The target was enoyl-CoA hydratase from leotiomyceta.

Target sequence: MNLGGRSFPRMTPFRSSGHTKTQAIKRPLKTTIRVLVHPTTTMPIRISARRVPTLLKPSLYTARLYSTPTSTIKVTRVPAPHAGNIRILSLNRPTARNAISKQLLSELRQQVEEISNEPEDGPTRALILASESDQAFCAGADLKERLTMCGDETKQFLTLLRDTFTRLSLLPIPTISAISSVAFGGGLELALTTTFRVFGSTSTVALPETRLAIIPGAGGTFRLPSLIGTARARDMILTGRRVTAAEAYFMGLCDRLVEVDEVQGDKTKERELVLTQAVALARDVCEGGPVATRAALQAVNSWGAGEEAENLAYERVLVTQDRIEALKAFGEKRPPIFKGR

Starting minibinder sequence: GETDEEIQERIRKLLIKFMKKLIDLFEAYLNGEITWEETKEIYKKKYEDAKKELKENVPMLSDEDVKELVTAAANYIIRVFSPFDDRLLELMNL

Modelled complex:
């Protein structure tokens, strides 16, 4: 019998005259509704671009005359102190409040892979996740896509989502989520992957998954408690309640609280102010020596290994020219000029 | 003859079509493109249109069955969006 959406009927396929149209349909109809709201059906999926697959057109030099597909991640680079740049990845599905579609996930993964493959002295010094939507940082899963995914497609998507979030959380550079408006469900789980979270004072966050009879499936059940403790994490996850930016700051979920009251209801200016403060934080972190910053991040992230992890990270700094420059600049009463080596 | 599985798949497709229309409606509301009062009126119309379409395409369903299915689909979408604006829960009472 087909129980998983389109994939499989449960009912027997016989033609029974005792089968009144009302009785038989009522049972399968209840099952059909549950299947619709649960990702249990299977269908092959393609993680590739949607209807406008710019990547695979061999005629890219001709097709580009009219339209290009709109990227779901907008990439901007600004100079970092000393060397390199700060890369800003702005989620760019504003009509969908930046819900995580297959295309958005694919583009995010490409950026994370590119940065992950950079050498230790590579040009990307920090990463900022931001938003092109005035209404959300990220609203969570793309419900339209979820409604049509079969169970196997859903599992494949979740596997890719989890792997991407893991890779993002393991980037060897500082990362920042610039949050204005809302980050809910998978959107908050995305923000939990970064080193820092910068919140506009009017923003709210939530993990409401249990209200839909699911759980946070992309790290909320382990990244949230590792950040704010298990008691507060249970409260958020089990109630699904909204948390204000002020409360998020109090509990340690928000690292920088940006007061946006002066721009009073101008959500575009609120979003821009939060991004400006995220850039300021990134620049502040990048004032440090590039190798030292990476080593310090490594050590803190490995705190469970204690002195051994710290000593290993410290060895990376001891051999740098920047360490010598810092001592020289101090003695000469001038700012240091770090080269990342 | 159409099998029970084929009937269920037709019902499923119609309900997904309706749910996608509600997603579009609630996105427009949350993005400020329409007012709350406009949202309520459009919701009522889409709900009634979905019942008509389901009944027309699956005439063996009773009016009670049609109402139950369309209401369940609507309420699921309302619950997904209610974290963004609790007012959406009021639509369950219409």
């Amino acid at each position: 019998m087909n129980l998983g959406g389109r994939s499989f009927p449960r009912m027997t396929p016989f033609r029974s005259s005792g089968h009144t149209k009302t009785q038989a349909i009522k049972r399968p109809l209840k099952t059909t509704i549950r299947v619709l709201v649960h990702p249990t059906t299977t269908m092959p999926i393609r993680i590739s671009a949607r209807r406008v697959p710019t990547l695979l057109k061999p005629s890219l030099y001709t097709a580009r005359l009219y339209s290009t597909p709109t990227s779901t991640i907008k990439v901007t680079r600004v100079p970092a102190p000393h060397a390199g740049n700060i890369r800003i990845l702005s989620l760019n599905r504003p009509t969908a409040r930046n819900a995580i579609s297959k295309q958005l996930l694919s583009e995010l993964r490409q950026q994370v892979e590119e940065i992950s493959n950079e050498p230790e002295d590579g040009p990307t010094r920090a990463l900022i996740l931001a938003s092109e939507s005035d209404q959300a940082f990220c609203a969570g899963a793309d419900l339209k896509e979820r409604l049509t995914m079969c169970g196997d497609e859903t599992k494949q998507f979740l596997t890719l989502l989890r792997d991407t979030f893991t890779r993002l959380s393991l980037l060897p550079i500082p990362t920042i989520s610039a949050i204005s408006s809302v980050a809910f469900g998978g959107g908050l789980e995305l923000a939990l992957t970064t080193t820092f979270r910068v919140f506009g004072s009017t923003s709210t966050v939530a993990l409401p998954e249990t209200r839909l009879a699911i759980i946070p499936g992309a790290g909320g059940t382990f990244r949230l408690p590792s950040l704010i403790g298990t008691a507060r994490a249970r409260d958020m996850i089990l109630t699904g309640r909204r948390v204000t930016a002020a409360e998020a700051y109090f509990m340690g979920l928000c690292d920088r609280l940006v007061e946006v009251d002066e721009v009073q209801g101008d959500k575009t200016k609120e979003r821009e102010l939060v991004l400006t403060q995220a850039v300021a934080l990134a620049r502040d972190v990048c004032e440090g020596g590039p190798v030292a910053t990476r080593a310090a991040l490594q050590a803190v992230n490995s705190w469970g290994a204690g002195e051994e992890a710290e000593n290993l990270a410290y060895e990376r700094v001891l051999v740098t020219q920047d360490r010598i420059e810092a001592l020289k600049a101090f003695g000469e009463k001038r700012p240091p000029i770090f080269k990342g080596r | 003859g159409e099998t029970d599985e084929e009937i269920q798949e037709r019902i499923r497709k119609l309900l997904i079509k309706f749910m996608k229309k509600l997603i579009d409606l609630f996105e427009a509301y949350l993005n400020g493109e329409i007012t709350w009062e406009e949202t309520k009126e459009i919701y009522k119309k889409k709900y009634e249109d979905a019942k008509k379409e389901l009944k027309e395409n699956v005439p063996m369903l009773s009016d009670e069955d049609v109402k139950e299915l369309v209401t369940a689909a609507a309420n699921y979408i309302i619950r997904v969006f209610s974290p963004f604006d609790d007012r959406l829960l009021e639509l369950m009472n219409l």

All structures and binding effects here were predicted by a model, and experiments might show something different.

The first mutant changed the binder's aspartate 85 to leucine, in a loop where the aspartate grazed the target's Arg242. Predicted affinity stood far below that of the starting design, which remained the running best. The mutant could not be placed reliably on the target. Losing a negative charge near the arginine, or disturbing the loop, may have been responsible.

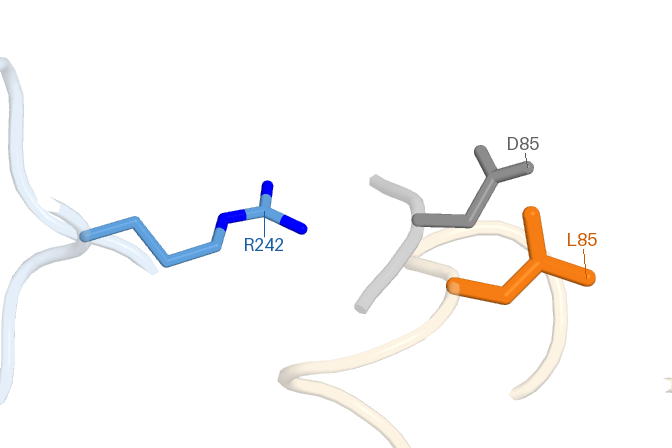
Aspartate 85 to leucine beside Arg242, with the old side chain in gray, the new one in orange and the target's residues in blue. Each close-up shows one of several predicted models, with close polar atoms joined by dashes; a bond that most other predictions lack is treated as absent in the text.

Two replacements were made together: lysine 13 to glutamine in helix 1, and valine 80 to alanine in helix 3. The lysine had no stable target contact, while the valine rested against the target's Leu143 and Leu212. The predicted outcome was an improvement, and this became the running best. Ala80 kept only Leu212, the binder shifted, and its Glu27 lost a salt bridge to the target's Arg97. A smaller side chain may have let helix 3 settle more comfortably, though neither replacement was tested alone.

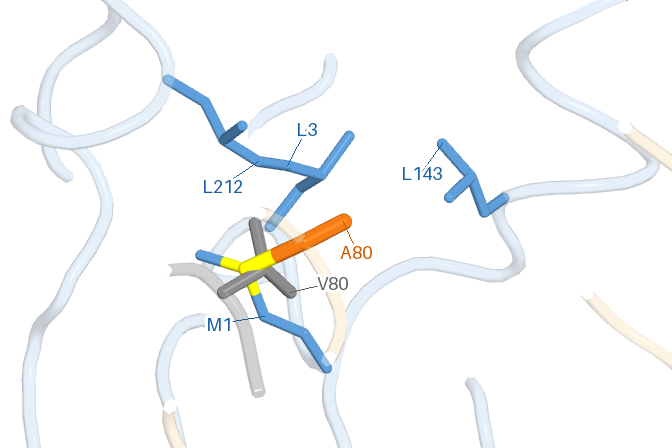
Valine 80 to alanine, with the target's Leu143 and Leu212.

Next came glutamate 5 to glutamine, at a helix 1 position with no lasting target contact. The takeaway was that modelled binding held about steady, and the replacement was dropped. Gln5 found no partner either, and contacts gained elsewhere with the target's Ile25, Pro28 and Leu29 brought no evident benefit.

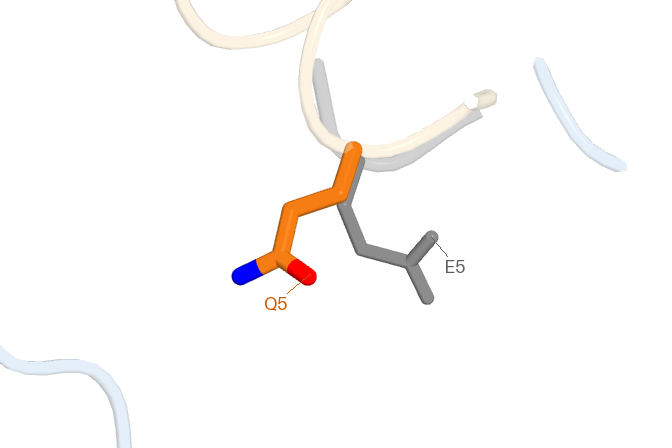
Glutamate 5 to glutamine, with the old binder laid onto the new pose and no target residue near enough to draw.

The binder's Arg10, also in helix 1, had no consistent partner on the target. With arginine 10 to isoleucine, computed affinity stayed about where it was, so the arginine remained. The isoleucine was equally unengaged, which probably explained why trading charge for hydrocarbon mattered so little.

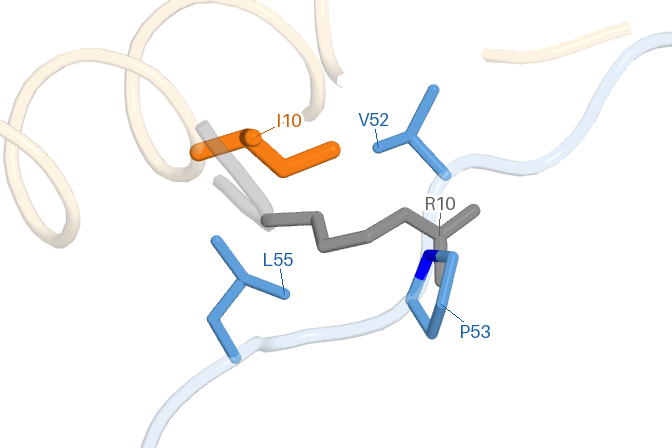
Arginine 10 to isoleucine, with the target's Val52, Pro53 and Leu55.

One position along, isoleucine 11 to asparagine replaced a residue that made no regular target contact in the running best. The mutant was predicted to roughly preserve affinity and was set aside. Asn11 made no regular contact either, suggesting that the interface depended little on this side chain.

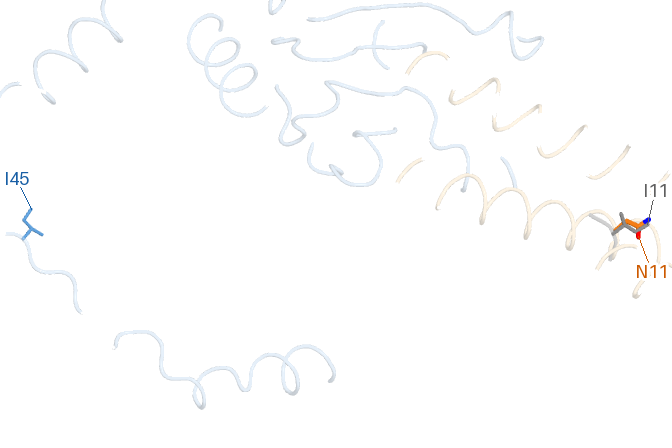
Isoleucine 11 to asparagine, with the target's Ile45.

Arginine 12 to isoleucine altered a helix 1 residue that brushed the target's Leu36, Pro39 and Leu147. In the model, this left complex formation largely unaffected, and the arginine stayed. Ile12 settled against the target's Thr32 and Leu36, while the binder's Gln8 gained a hydrogen bond to the target backbone at Pro28. These added contacts did not translate into a predicted gain.

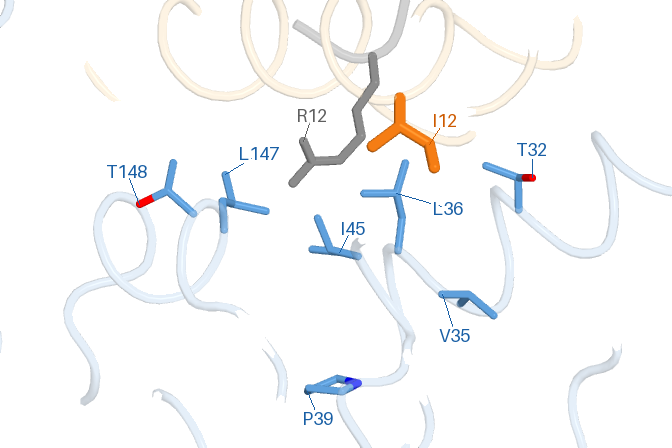
Arginine 12 to isoleucine, with the target's Thr32, Leu36, Pro39 and Leu147.

In helix 3, isoleucine 77 to tryptophan replaced a side chain lying against the target's Leu143. Predicted affinity stood far below that of the running best, and the mutant was discarded. Trp77 reached the target's Pro39, Leu143 and Leu147, but the binder moved and its Lys20 lost contact with the target's Lys144. The bulky ring may have forced a poorer overall fit despite touching more of the target.

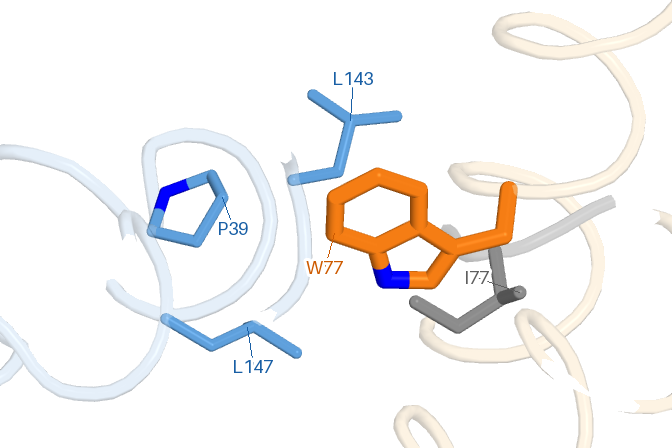
Isoleucine 77 to tryptophan, with the target's Pro39, Leu143 and Leu147.

A paired change followed: glutamate 27 to aspartate in helix 1, and tyrosine 76 to phenylalanine in helix 3. On the target, the glutamate had touched Ala96, and the tyrosine Val37 and Leu212. The computed outcome was essentially no change, and neither was kept. Asp27 formed a salt bridge with the target's Arg97, and Phe76 lay against its Leu143 and Leu212. Retaining an acid and an aromatic ring probably made the pair tolerable, although opposing effects could have cancelled.

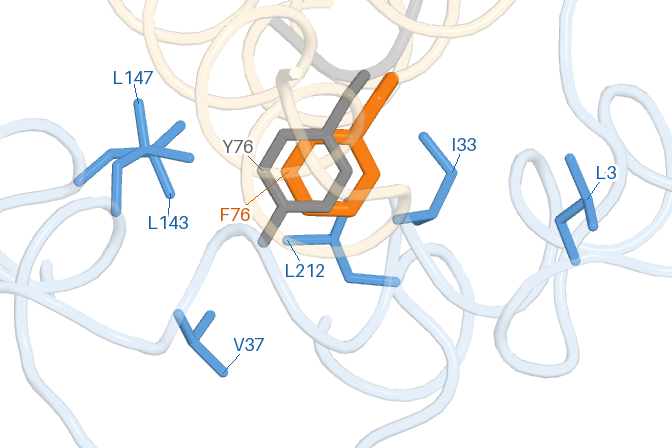
Tyrosine 76 to phenylalanine, with the target's Val37, Leu143 and Leu212.

Another mutant combined glutamate 9 to alanine with arginine 10 to histidine, at helix 1 positions lacking firm target contacts. Predicted binding held about steady, leaving the running best unchanged. The binder's Phe81 picked up the target's Arg97, but neither new residue engaged the target, consistent with both positions lying outside the interface.

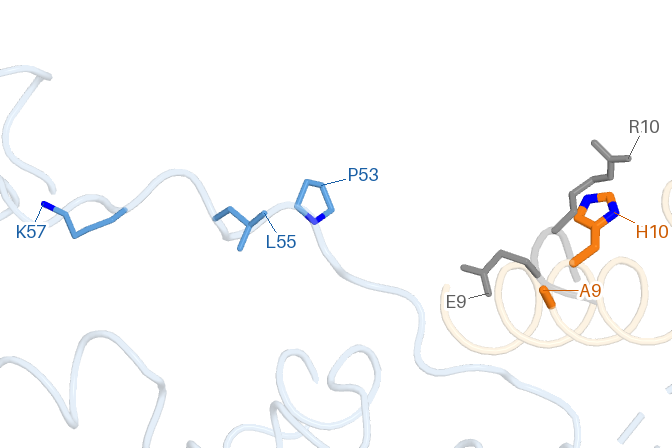
Glutamate 9 to alanine and arginine 10 to histidine, with the target's Pro53, Leu55 and Lys57.

Further along helix 1, the binder's Lys20 leaned on the target's Lys144. With lysine 20 to phenylalanine, predicted affinity rose, and the mutant became the running best. Phe20 covered the target's Lys144, Leu147 and Thr148. Elsewhere, the binder's Glu27 regained its salt bridge to the target's Arg97, while its Ile16 let go of Leu147. The replacement plausibly helped by removing a positive charge from beside another and laying a nonpolar ring across the target helix.

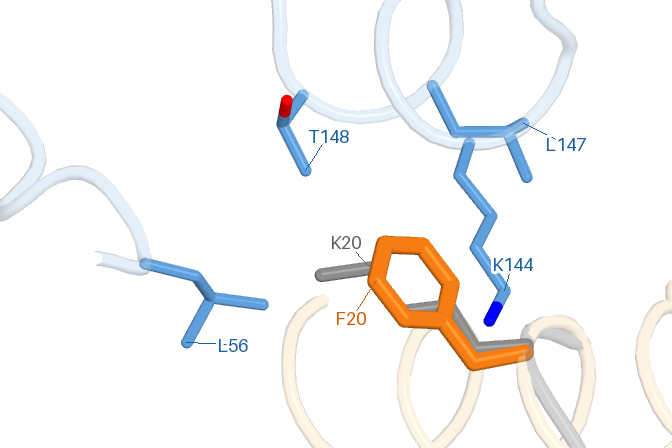
Lysine 20 to phenylalanine, with the old binder laid onto the new pose and the target's Lys144, Leu147 and Thr148.

Phenylalanine 84 to glutamine changed a helix 3 residue nestled among the target's Arg97, Ala139, Val182 and Phe184. It was predicted to favor complex formation and was carried into the running best. Gln84 stayed against Phe184 and hydrogen-bonded to Arg97. As the binder shifted, its Asn31 and the backbone of its Leu30 also gained hydrogen bonds to Arg97, although the Glu27 salt bridge was lost. A polar amide seemed to suit the surroundings of this arginine better than a hydrophobic ring.

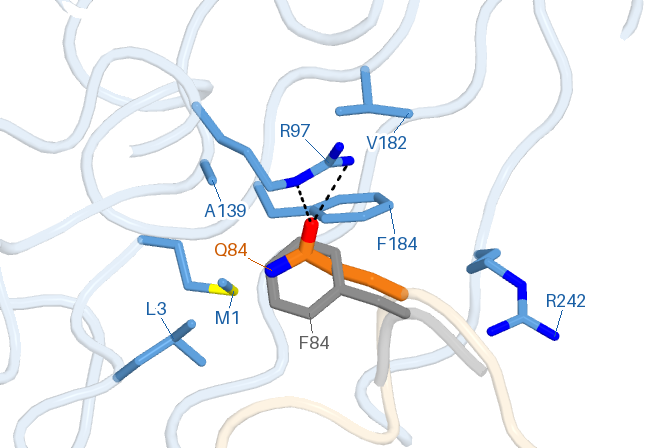
Phenylalanine 84 to glutamine, with the target's Arg97, Ala139, Val182 and Phe184.

Near the start of helix 1, aspartate 4 to glutamate lengthened a side chain that skimmed the target's Ala24. Expected affinity stood about level with that of the running best, so the aspartate was retained. Glu4 made fuller contact with Ala24, but a small methyl group probably offered an acid little to gain.

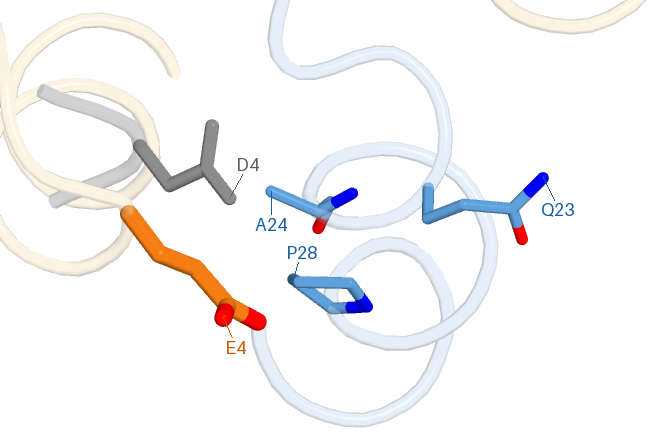
Aspartate 4 to glutamate, with the target's Gln23, Ala24 and Pro28.

The next change was alanine 72 to arginine, where helix 3 met the target's Phe8. The modelled outcome was no real change, and the alanine stayed. Arg72 lay against the target's Ile33 instead, so one contact may simply have substituted for another.

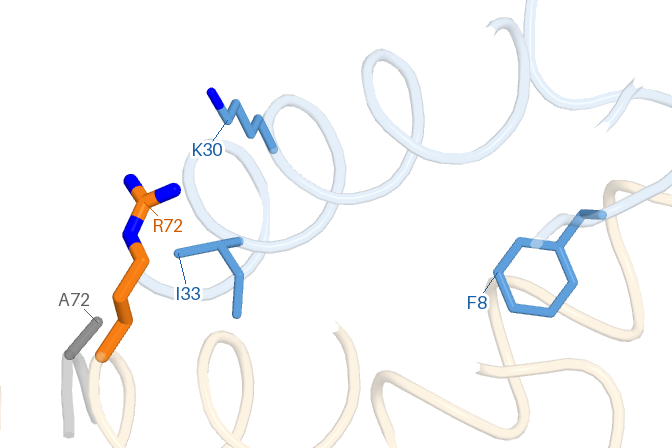
Alanine 72 to arginine, with the target's Phe8, Lys30 and Ile33.

Also in helix 3, glutamate 68 to tyrosine replaced a residue that only just reached the target's Lys30. The takeaway was that computed binding held roughly steady, and the replacement was not adopted. Tyr68 made similarly glancing contact, so neither side chain appeared to contribute much.

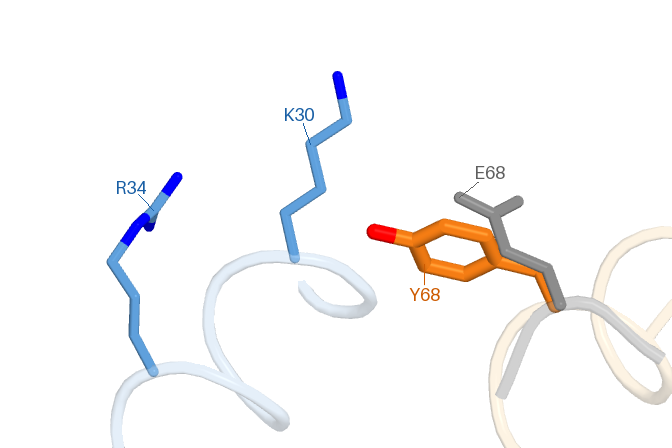
Glutamate 68 to tyrosine, with the target's Lys30 and Arg34.

Methionine 19 to tyrosine in helix 1 was then paired with tyrosine 76 to methionine in helix 3. Met19 had touched the target's Leu147, while Tyr76 hydrogen-bonded to the target backbone at Gly4 and lay against Gly5 and Phe8. With both replacements, predicted affinity fell, and the pair was dropped. Tyr19 still met Leu147, but Met76 lost the tyrosine's contacts and merely brushed that leucine. The binder's Phe20, Ile77 and Ala80 also lost contacts with target leucines. Removing the ring at 76 was a plausible cause, though added bulk at 19 could also have contributed.

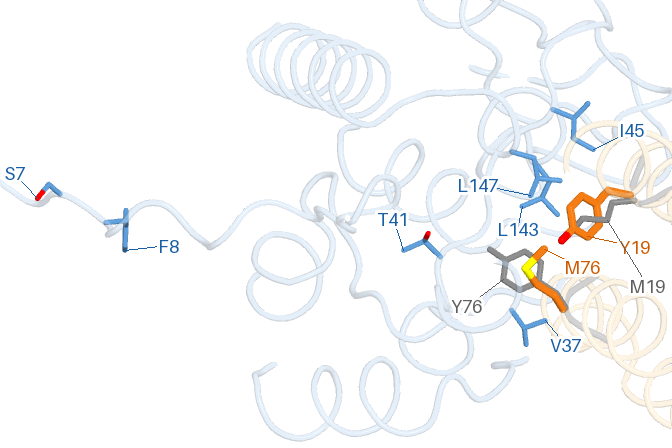
Tyrosine 76 to methionine and methionine 19 to tyrosine, with the target's Phe8, Leu143 and Leu147.

Alanine 80 to leucine revisited the helix 3 position that rested on the target's Leu212. The mutant was predicted to lower affinity, so the alanine remained. Leu80 touched both Leu143 and Leu212 on the target, as valine had, while the binder's Ile77 lost Leu143 and its Phe81 gained it. A larger residue at 80 probably crowded this patch, in keeping with the earlier mutant that included valine to alanine.

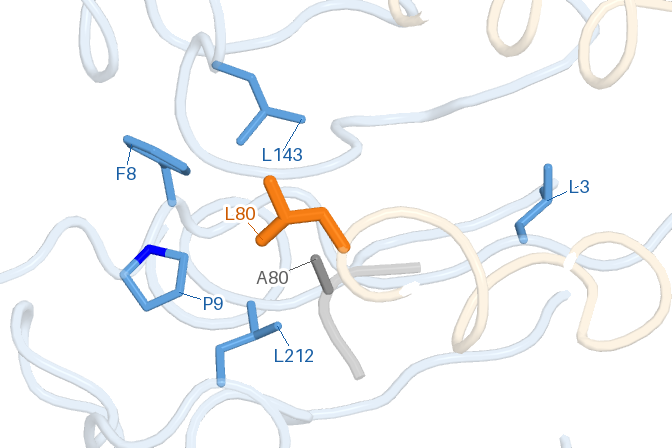
Alanine 80 to leucine, with the target's Leu143 and Leu212.

The best design overall carried lysine 13 to glutamine, lysine 20 to phenylalanine, valine 80 to alanine and phenylalanine 84 to glutamine. It was predicted to bind far better than the starting design, and its interface was modelled with confidence.

Final sequence: GETDEEIQERIRQLLIKFMFKLIDLFEAYLNGEITWEETKEIYKKKYEDAKKELKENVPMLSDEDVKELVTAAANYIIRAFSPQDDRLLELMNL

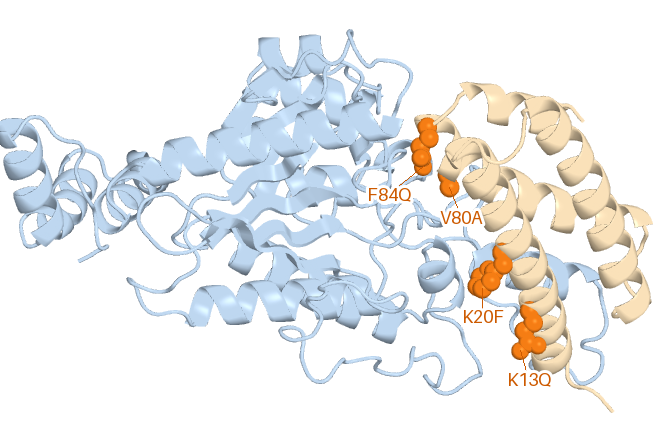
The whole final complex, with the target in pale blue, the binder in pale orange and side chains that differ from the start as orange spheres.

The predictions favored a binder that covered the target's Leu143, Leu147 and Leu212 with nonpolar side chains of suitable size. Helix 1 supplied Met19, Ile23 and an aromatic ring at 20, with Asp24 forming a salt bridge to the target's Lys144. Helix 3 supplied a medium-sized isoleucine at 77 and a small alanine at 80. An aromatic residue at 76 also looked useful, although it was only varied in pairs.

Around the target's Arg97, the predictions favored hydrogen bonding from the binder's Gln84, Asn31 and Leu30 backbone, while the backbone of its Pro83 held the target's Arg242. Replacements early in helix 1, or at 68 and 72, made little difference. The choices to avoid, according to the model, were a lysine at 20, a phenylalanine at 84, extra bulk at 77 or 80, and a leucine in place of the loop's Asp85.